# Editing a minibinder against a peptidyl-prolyl isomerase

The target is a peptidyl-prolyl cis-trans isomerase from Actinomycetospora, possibly a single domain of it. The binding site combines strands rich in aromatic side chains with neighbouring loops.

Target sequence: MAVTVENTDDLTRAPGASVTPDTLPNDLDVTDLVVGGGNEAGPRDTVQVQYQGIRVSDGGEFDSSWTRGGQPVEFPLSGVIDGFKLGISGMREGGRRVLVVPPHQGYGARGVPPVIPANAHLVFVVDLVKVN

Starting minibinder, 93 residues: DEEEEEEEKEAEKALDYIMRKAINRFLREGSPNIILILSIAKEIADAFLKLVKKGNYDKFEKWLKKKIKEEKKKKVKKFLKFVLKALEEYRKQ

Structure prediction before any mutation:
Amino acid sequence: MAVTVENTDDLTRAPGASVTPDTLPNDLDVTDLVVGGGNEAGPRDTVQVQYQGIRVSDGGEFDSSWTRGGQPVEFPLSGVIDGFKLGISGMREGGRRVLVVPPHQGYGARGVPPVIPANAHLVFVVDLVKVN
Amino acid sequence: DEEEEEEEKEAEKALDYIMRKAINRFLREGSPNIILILSIAKEIADAFLKLVKKGNYDKFEKWLKKKIKEEKKKKVKKFLKFVLKALEEYRKQ
């Protein structure tokens, strides 16, 4: 699967991610676009991130922190889907990662209609702003 | 068996109704943090299917009320309350 990212190393701008249909990974796929220099996120930390989320099935953006004035959103990693928790764990503040999340580490066979379809692969581009 | 499969189908049907109502209401009221409610929505679905047996929603409702009480994020708590209201409406029909 090919993920194209705009503004790959400019964390002041939305990544503008898009997907080209191809082979889908069976397990979480993580790619660092920028390796940060700050504090490292652990799987039990609360983090503040910027993100863009895309459904692979139709290429549609289902959510983005960038479209809401670009303010970071706070997550306790212990309370999110496995793909997000595992994908953000090990990031350092100032980093940008591309996550390709398979259904079993995301929203499963059921999905979350009408936003997330059944058996969905999702792409996230995540900027780690702060580890709390 | 066929009775057990029918009960599972009914629980899933109820869950779909409740979650669609809650999510649609959340989207209509313009809440910006969709991804936070998507994560909790999955947790709710798992709890519902685990706790709801033979049309008995009491354990799930108790679980949900506890979740609402403990939730600190205003928007997530609001979504949880939408789920509870949808459950109450479903049970009255």
């Amino acid at each position: 699967m090919a993920v194209t990212v705009e503004n790959t190393d400019d964390l002041t701008r939305a990544p503008g991610a898009s997907v080209t249909p191809d082979t889908l990974p069976n397990d979480l796929d993580v790619t660092d676009l920028v390796v940060g220099g700050g504090n490292e996120a652990g799987p039990r930390d609360t983090v503040q991130v910027q993100y863009q989320g895309i459904r692979v099935s139709d290429g549609g953006e289902f959510d983005s922190s960038w479209t809401r004035g670009g303010q970071p959103v706070e997550f306790p990693l212990s309370g999110v889907i496995d793909g997000f928790k595992l994908g953000i764990s090990g990031m350092r503040e100032g980093g940008r990662r591309v996550l390709v999340v398979p259904p079993h580490q995301g929203y499963g066979a059921r999905g979350v209609p009408p936003v997330i379809p059944a058996n969905a692969h999702l792409v996230f581009v995540v900027d780690l702003v702060k580890v709390n | 068996d066929e009775e057990e499969e029918e009960e599972e189908k009914e629980a899933e049907k109820a869950l779909d109704y409740i979650m669609r109502k809650a999510i649609n209401r959340f989207l209509r009221e313009g809440s910006p943090n969709i991804i936070l409610i998507l994560s909790i929505a999955k947790e709710i679905a798992d709890a519902f299917l685990k706790l709801v047996k033979k049309g008995n929603y009491d354990k799930f409702e108790k679980w949900l009320k506890k979740k609402i009480k403990e939730e600190k994020k205003k928007k997530v708590k609001k979504f949880l309350k939408f789920v509870l209201k949808a459950l109450e409406e479903y049970r009255k029909q």

The binder meets the site mainly through helix 2. Its I35 rests on target Y51 and F124, its L36 on target V73 and F75, and its L38 among target F62, Y107, V112, V115 and I116.

All structures and binding effects here are computed predictions, not experimental findings. Each step edits the template, meaning the best design so far, and is judged against it.

## Step 1: L38H and K42M

Do L38H and K42M together give a stronger binder, a weaker binder or no change?

Prediction: A much weaker binder.

In the template, both helix 2 residues lean on target Y107; the variant has no reliable modelled pose. Polar histidine may suit the hydrophobic patch poorly, but the two edits' effects cannot be separated.

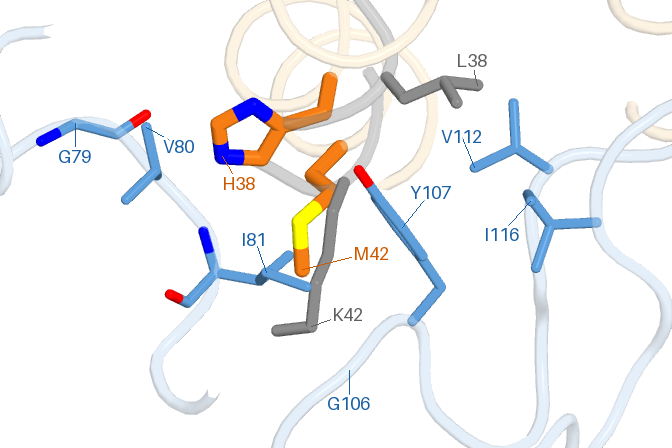
L38H and K42M near target I81, Y107 and V112, with old side chains gray, new ones orange and target residues blue. Throughout, dashed lines are the polar contacts of just the one model drawn; the text counts only contacts that most of the models share.

## Step 2: D16E

Which tag fits D16E: better, worse or tie?

Prediction: A tie.

On helix 1, binder D16 has no lasting target contact. Glutamate keeps the charge and reaches further, but only grazes target P113.

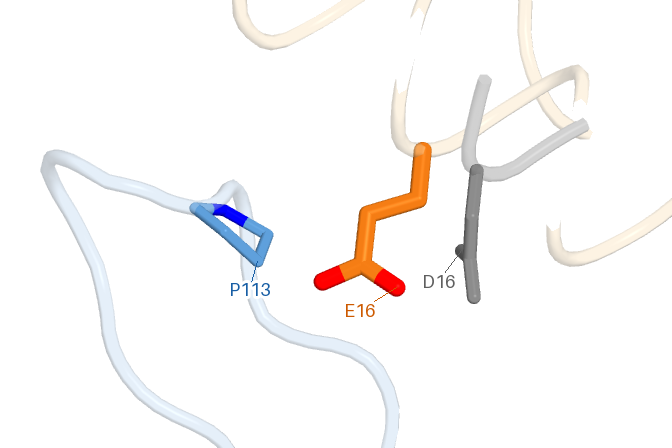
D16E beside target P113.

## Step 3: L38V

Does L38V help or harm binding?

Prediction: It harms binding severely.

With valine, the binder cannot be placed with confidence. Though still hydrophobic, valine is shorter and less suited to a helix, and probably cannot span target F62, Y107 and I116 as leucine does.

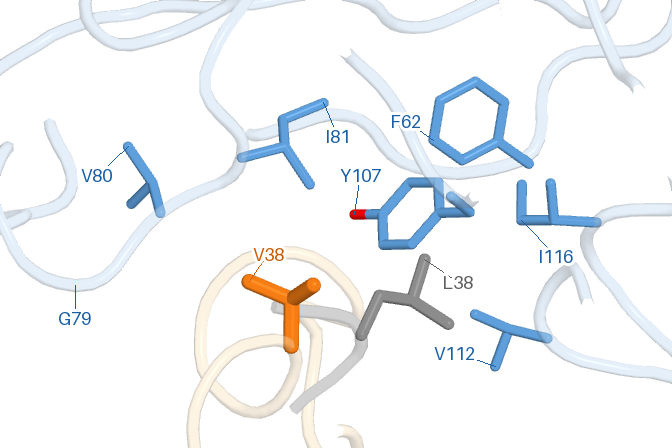
L38V among target F62, Y107, V112 and I116.

## Step 4: K42I

Is K42I a favourable edit for binding?

Prediction: Neutral, neither favourable nor harmful.

Isoleucine lies against target Y107 as lysine does, and binder R20 picks up target P114. Lysine's hydrocarbon stem may matter more here than its charge.

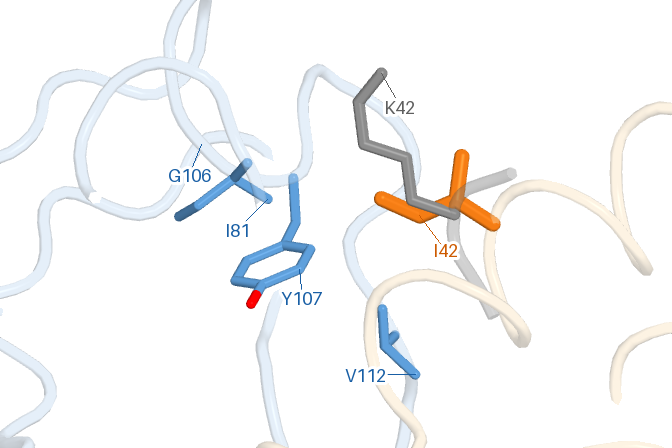
K42I near target G106, Y107 and V112.

## Step 5: L36Y

How does L36Y rank against the template?

Prediction: About level.

Tyrosine keeps target V73 but loses F75. Binder N33 and S39 gain hydrogen bonds to target D63 and the G79 backbone respectively, while binder L38 leaves target F62. Gains and losses may cancel.

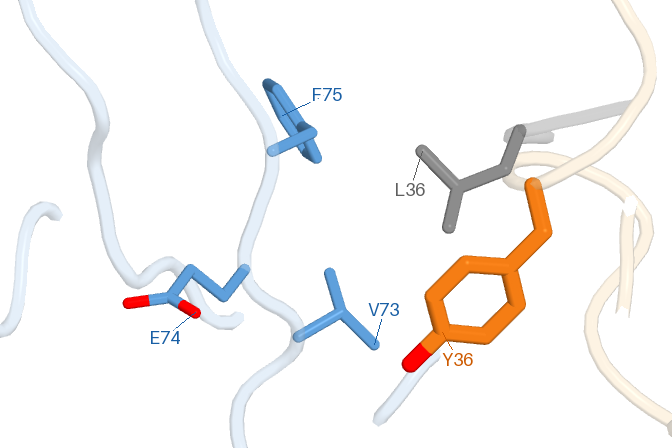
L36Y beside target V73, E74 and F75.

## Step 6: A41R

Does A41R leave the binder stronger, weaker or unchanged?

Prediction: Far weaker.

Binder A41, on helix 2, just brushes target V112. With arginine no dependable pose emerges, suggesting too little room for a long side chain.

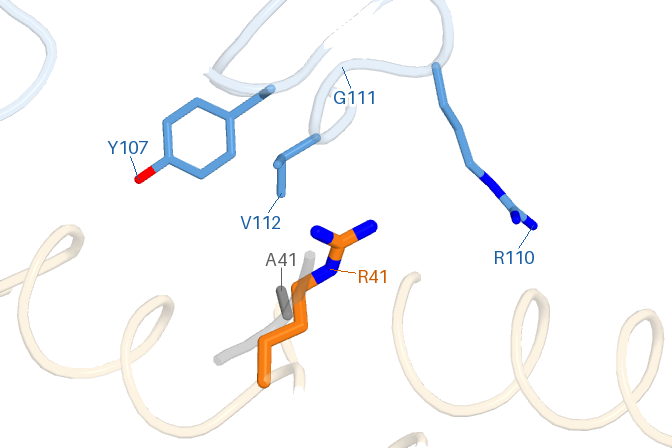
A41R near target Y107, R110 and V112.

## Step 7: L38F

Is the L38F variant better, worse or tied?

Prediction: Tied.

The ring keeps leucine's partners except target F62. Binder I23, N33 and S39 gain packing, but binder P32 leaves target R68, and the backbones of binder I34 and I35 lose their hydrogen bonds to target D63. Phenylalanine seems to fit through a rearrangement with no net benefit.

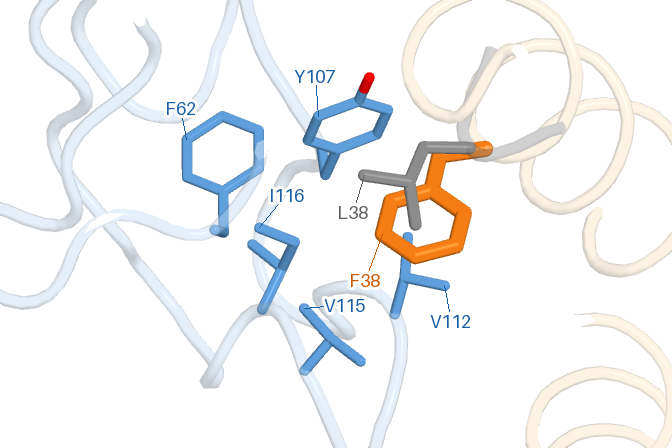
L38F among target F62, Y107, V112, V115 and I116.

## Step 8: A45G

Put plainly, does A45G help or harm?

Prediction: It helps binding, and joins the template.

At this helix 2 position, alanine and glycine both only skim target R110. Binder R20 gains target P114, but does so in tied variants too, so the contacts leave the improvement unexplained. Losing the methyl group might let the target loop settle closer.

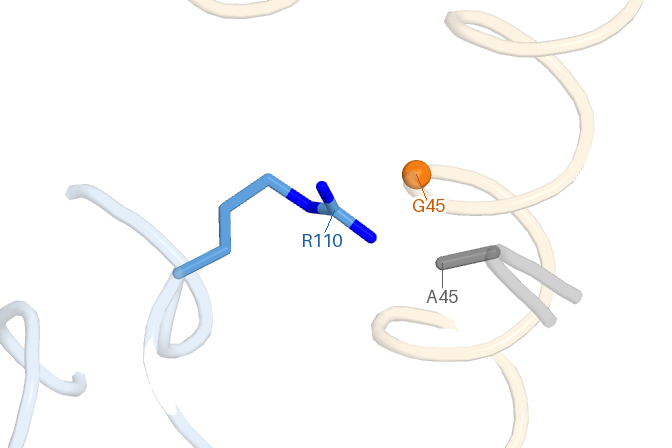
A45G beside target R110.

## Step 9: L38M

Would L38M be favourable for binding?

Prediction: No, strongly unfavourable.

Of leucine's partners, methionine retains only target Y107. New packing by binder N33 and I35 on target F75, and by I35 on target F84, does not compensate. A slender, flexible chain probably fills this patch less well than leucine or phenylalanine.

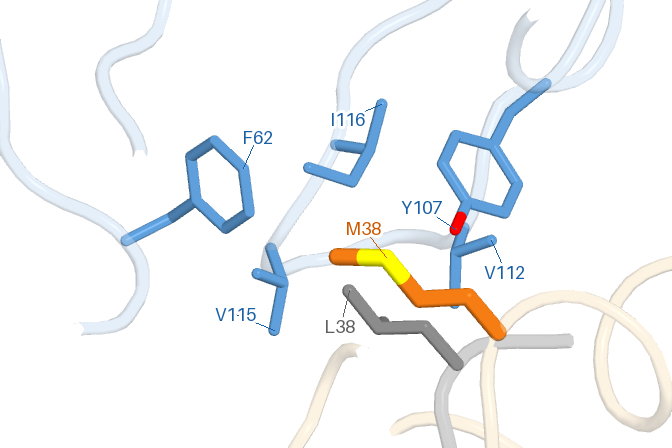
L38M with target F62, Y107, V112, V115 and I116.

## Step 10: I35M

Where does I35M stand relative to the template?

Prediction: Above it, so the edit is carried forward alongside A45G.

Near the start of helix 2, methionine preserves the packing on target Y51 and F124 and the backbone hydrogen bond to target D63, while adding target F75 and F84. Its longer, unbranched chain plausibly reaches deeper among these rings. Binder N33 also gains a hydrogen bond to target D63, and binder I34 meets target F62.

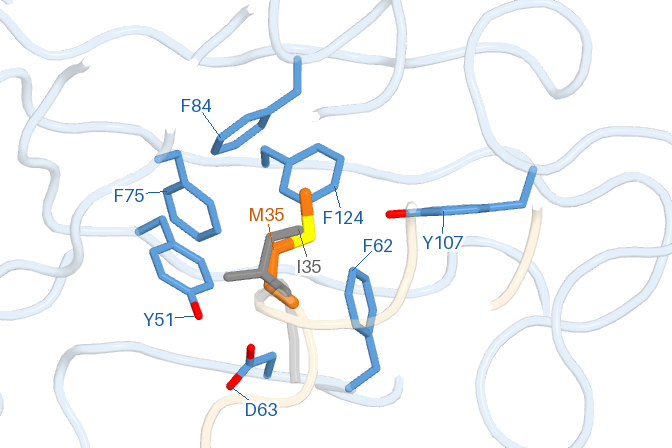
I35M among target Y51, F75, F84 and F124.

## Step 11: G45F

Which bin suits G45F: stronger binder, weaker binder or no change?

Prediction: Weaker binder.

Where glycine hardly reaches target R110, phenylalanine presses on R110, V112 and P113. However, target R110 loses its salt bridge with binder D46 and its hydrogen bond with the backbone of binder K42. The added bulk appears to displace more valuable polar contacts.

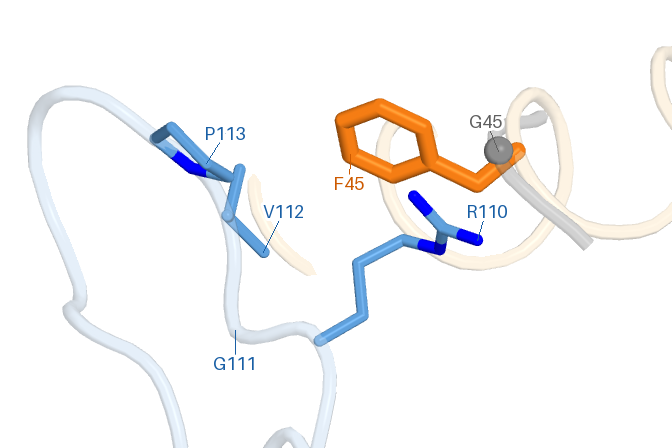
G45F against target R110, V112 and P113.

## Step 12: L38E

Should L38E be tagged better, worse or tie?

Prediction: Worse, by a wide margin.

Leucine's seat among target F62, Y107 and their neighbours gives way to no trustworthy pose. Burying a negative charge in these hydrophobic surroundings is likely to be costly.

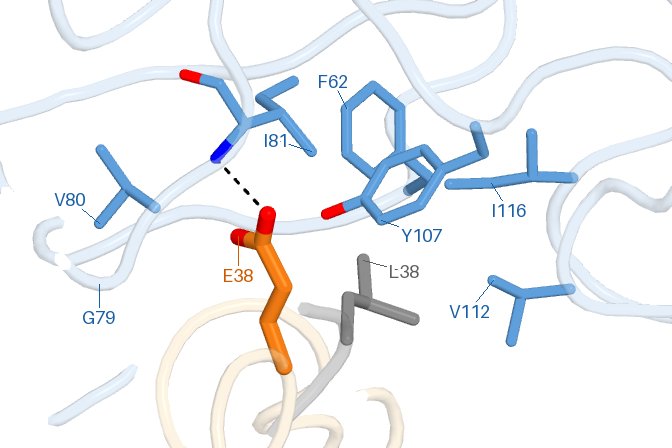
L38E near target F62, Y107, V112 and I116.

## Step 13: K42L

Is K42L a help or a harm to binding?

Prediction: Neither, really.

Leucine maintains the contact with target Y107 and the backbone hydrogen bond to target R110, and adds target V112. As with isoleucine, the positive charge seems dispensable.

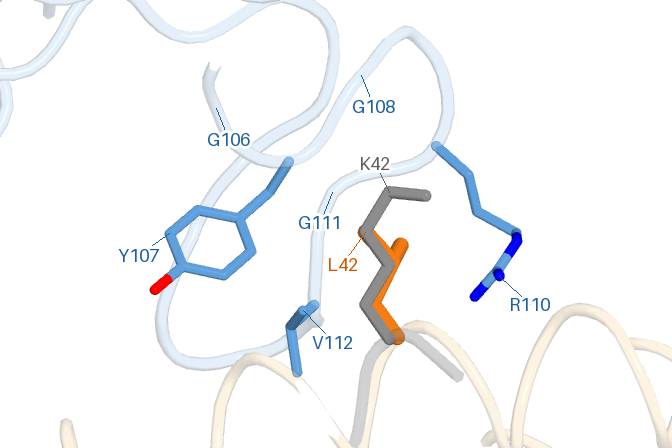
K42L beside target Y107, R110 and V112.

## Step 14: L36K

Does L36K count as a favourable edit?

Prediction: No, unfavourable.

Lysine trades leucine's packing on target V73 and F75 for a hydrogen bond to the target E74 backbone, and binder I34 loses target V115. Since tyrosine keeps target V73 and ties, covering that nonpolar spot may be what counts.

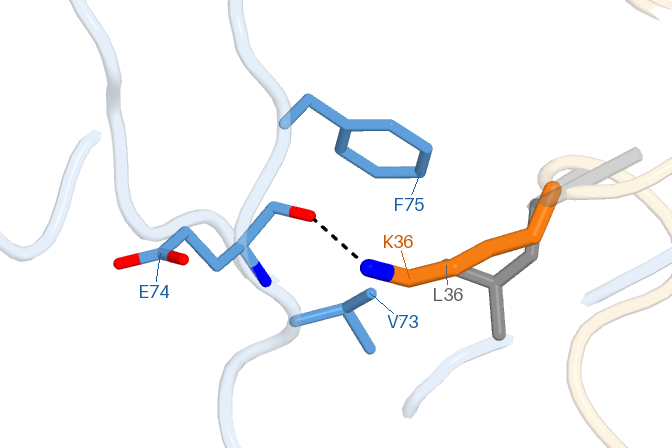
L36K beside target V73, E74 and F75.

## Step 15: N33L

How should N33L be ranked against the template?

Prediction: Below it.

In the loop before helix 2, binder N33 hydrogen bonds to target D63 and the S64 backbone. Leucine's side chain cannot, and rests on target R68 and V73 instead, apparently a poor exchange.

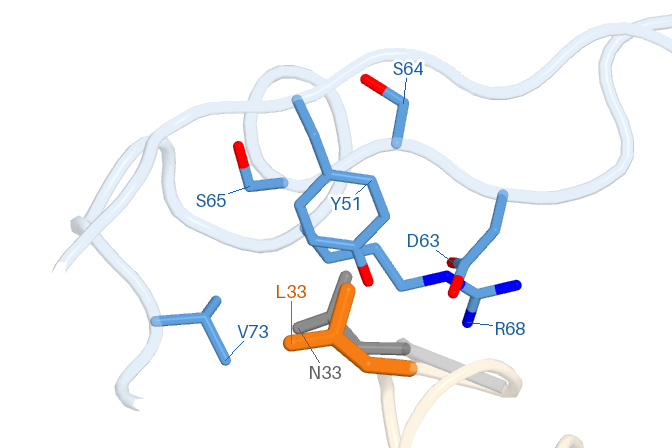
N33L near target D63, S64, R68 and V73.

## Step 16: I23V and P32G

With I23V and P32G, is the binder stronger, weaker or unchanged?

Prediction: Stronger, and both edits enter the template.

On helix 1, binder residue 23 switches from target V115 to P114, while loop residue 32 goes from grazing target D63 and R68 to grazing only R68. Binder M19 gains target V112 and P113, binder R20 gains P113, and binder L38 loses target V115. Helix 1 may sit better against the target loop, though neither edit can be credited alone.

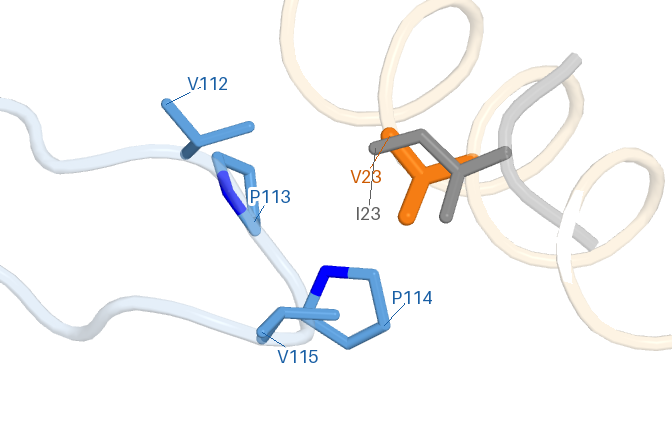
I23V near target V112, P113, P114 and V115.

## Step 17: K9R

Does K9R come out better, worse or tied?

Prediction: Tied.

Neither lysine nor arginine holds a steady target contact from this helix 1 position, and the charge stays the same.

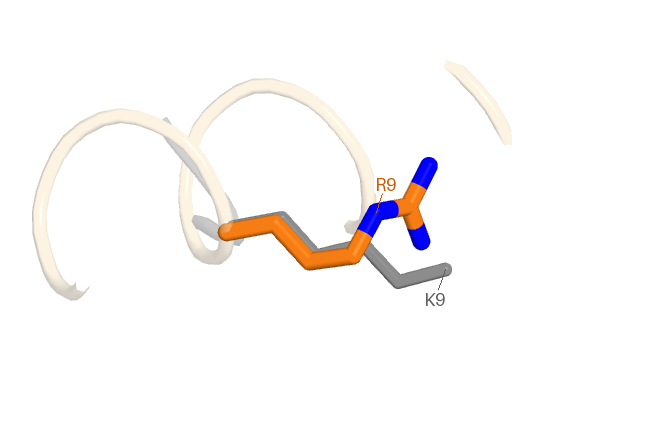
K9R, with no target residue close enough to draw.

## Step 18: A41M

Is binding helped or harmed by A41M?

Prediction: Greatly harmed.

Binder A41 now sits against target V112. Methionine adds target V115, which binder L38 also regains. But binder M19 shifts from target V112 and P113 to P114, and binder R20 loses target P113. Alongside A41R, this suggests that bulk here, even uncharged, disturbs the fit against the target loop.

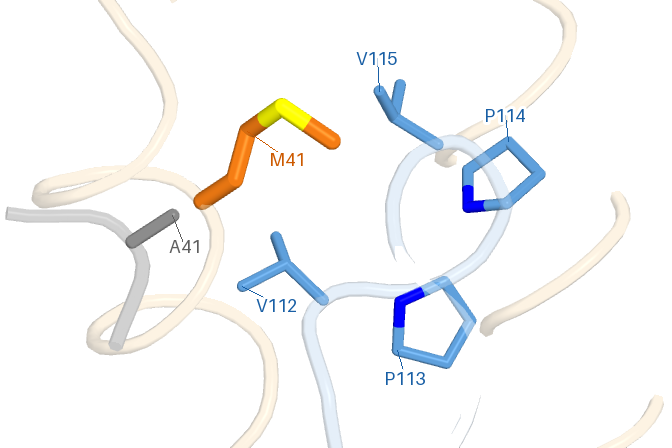
A41M near target V112, P113, P114 and V115.

## Step 19: K50E

Could K50E be called favourable for binding?

Prediction: It is neutral.

The edit reverses a charge on helix 2, but neither side chain engages the target consistently, which probably explains the indifference.

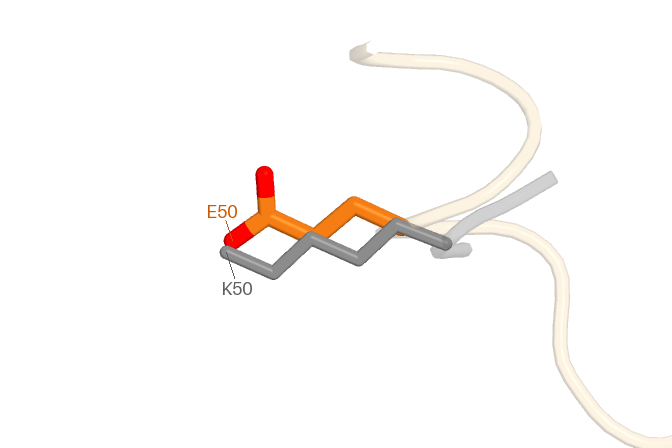
K50E, with no target residue near enough to show.

## What this target wants from a binder

The best design carries I23V, P32G, I35M and A45G. It is predicted to bind far better than the start, with a confidently modelled interface.

Final sequence: DEEEEEEEKEAEKALDYIMRKAVNRFLREGSGNIMLILSIAKEIGDAFLKLVKKGNYDKFEKWLKKKIKEEKKKKVKKFLKFVLKALEEYRKQ

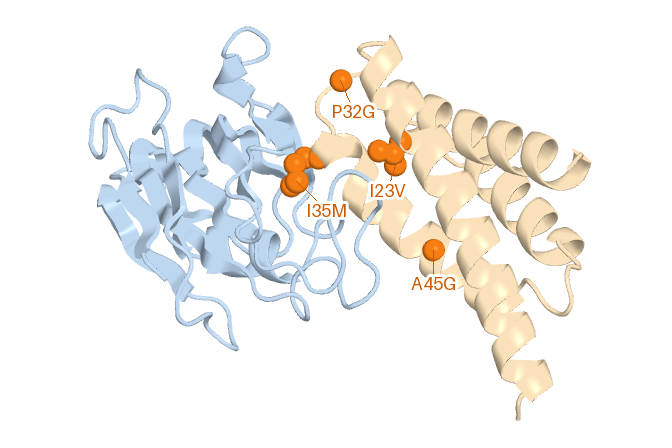
The final complex, with the target pale blue, the binder pale orange and side chains that differ from the start as orange spheres.

The predictions favour hydrophobic anchors of the proper shape on helix 2. Binder position 35 prefers methionine to isoleucine among target Y51, F75, F84 and F124. Position 38 suits leucine, or phenylalanine, against target Y107, V112 and I116. Binder positions 36 and 42 are more tolerant, apparently needing nonpolar surface against target V73 and Y107 respectively.

Polar contacts surround these anchors. The predictions favour asparagine at binder position 33, which joins the backbones of binder I34 and M35 in hydrogen bonding to target D63. Binder S39 bonds to the backbone of target G79 and I81, and binder D46 pairs with target R110, though neither position is edited directly.

Facing the target loop from R110 to P114, the predictions favour small binder residues: alanine at 41 and glycine at 45, with helix 1 packed alongside. Binder V23 and G32 are supported only as a pair. The edits to avoid, on these predictions, are bulk at 41 or 45, valine, methionine or glutamate at 38, lysine at 36 and leucine at 33.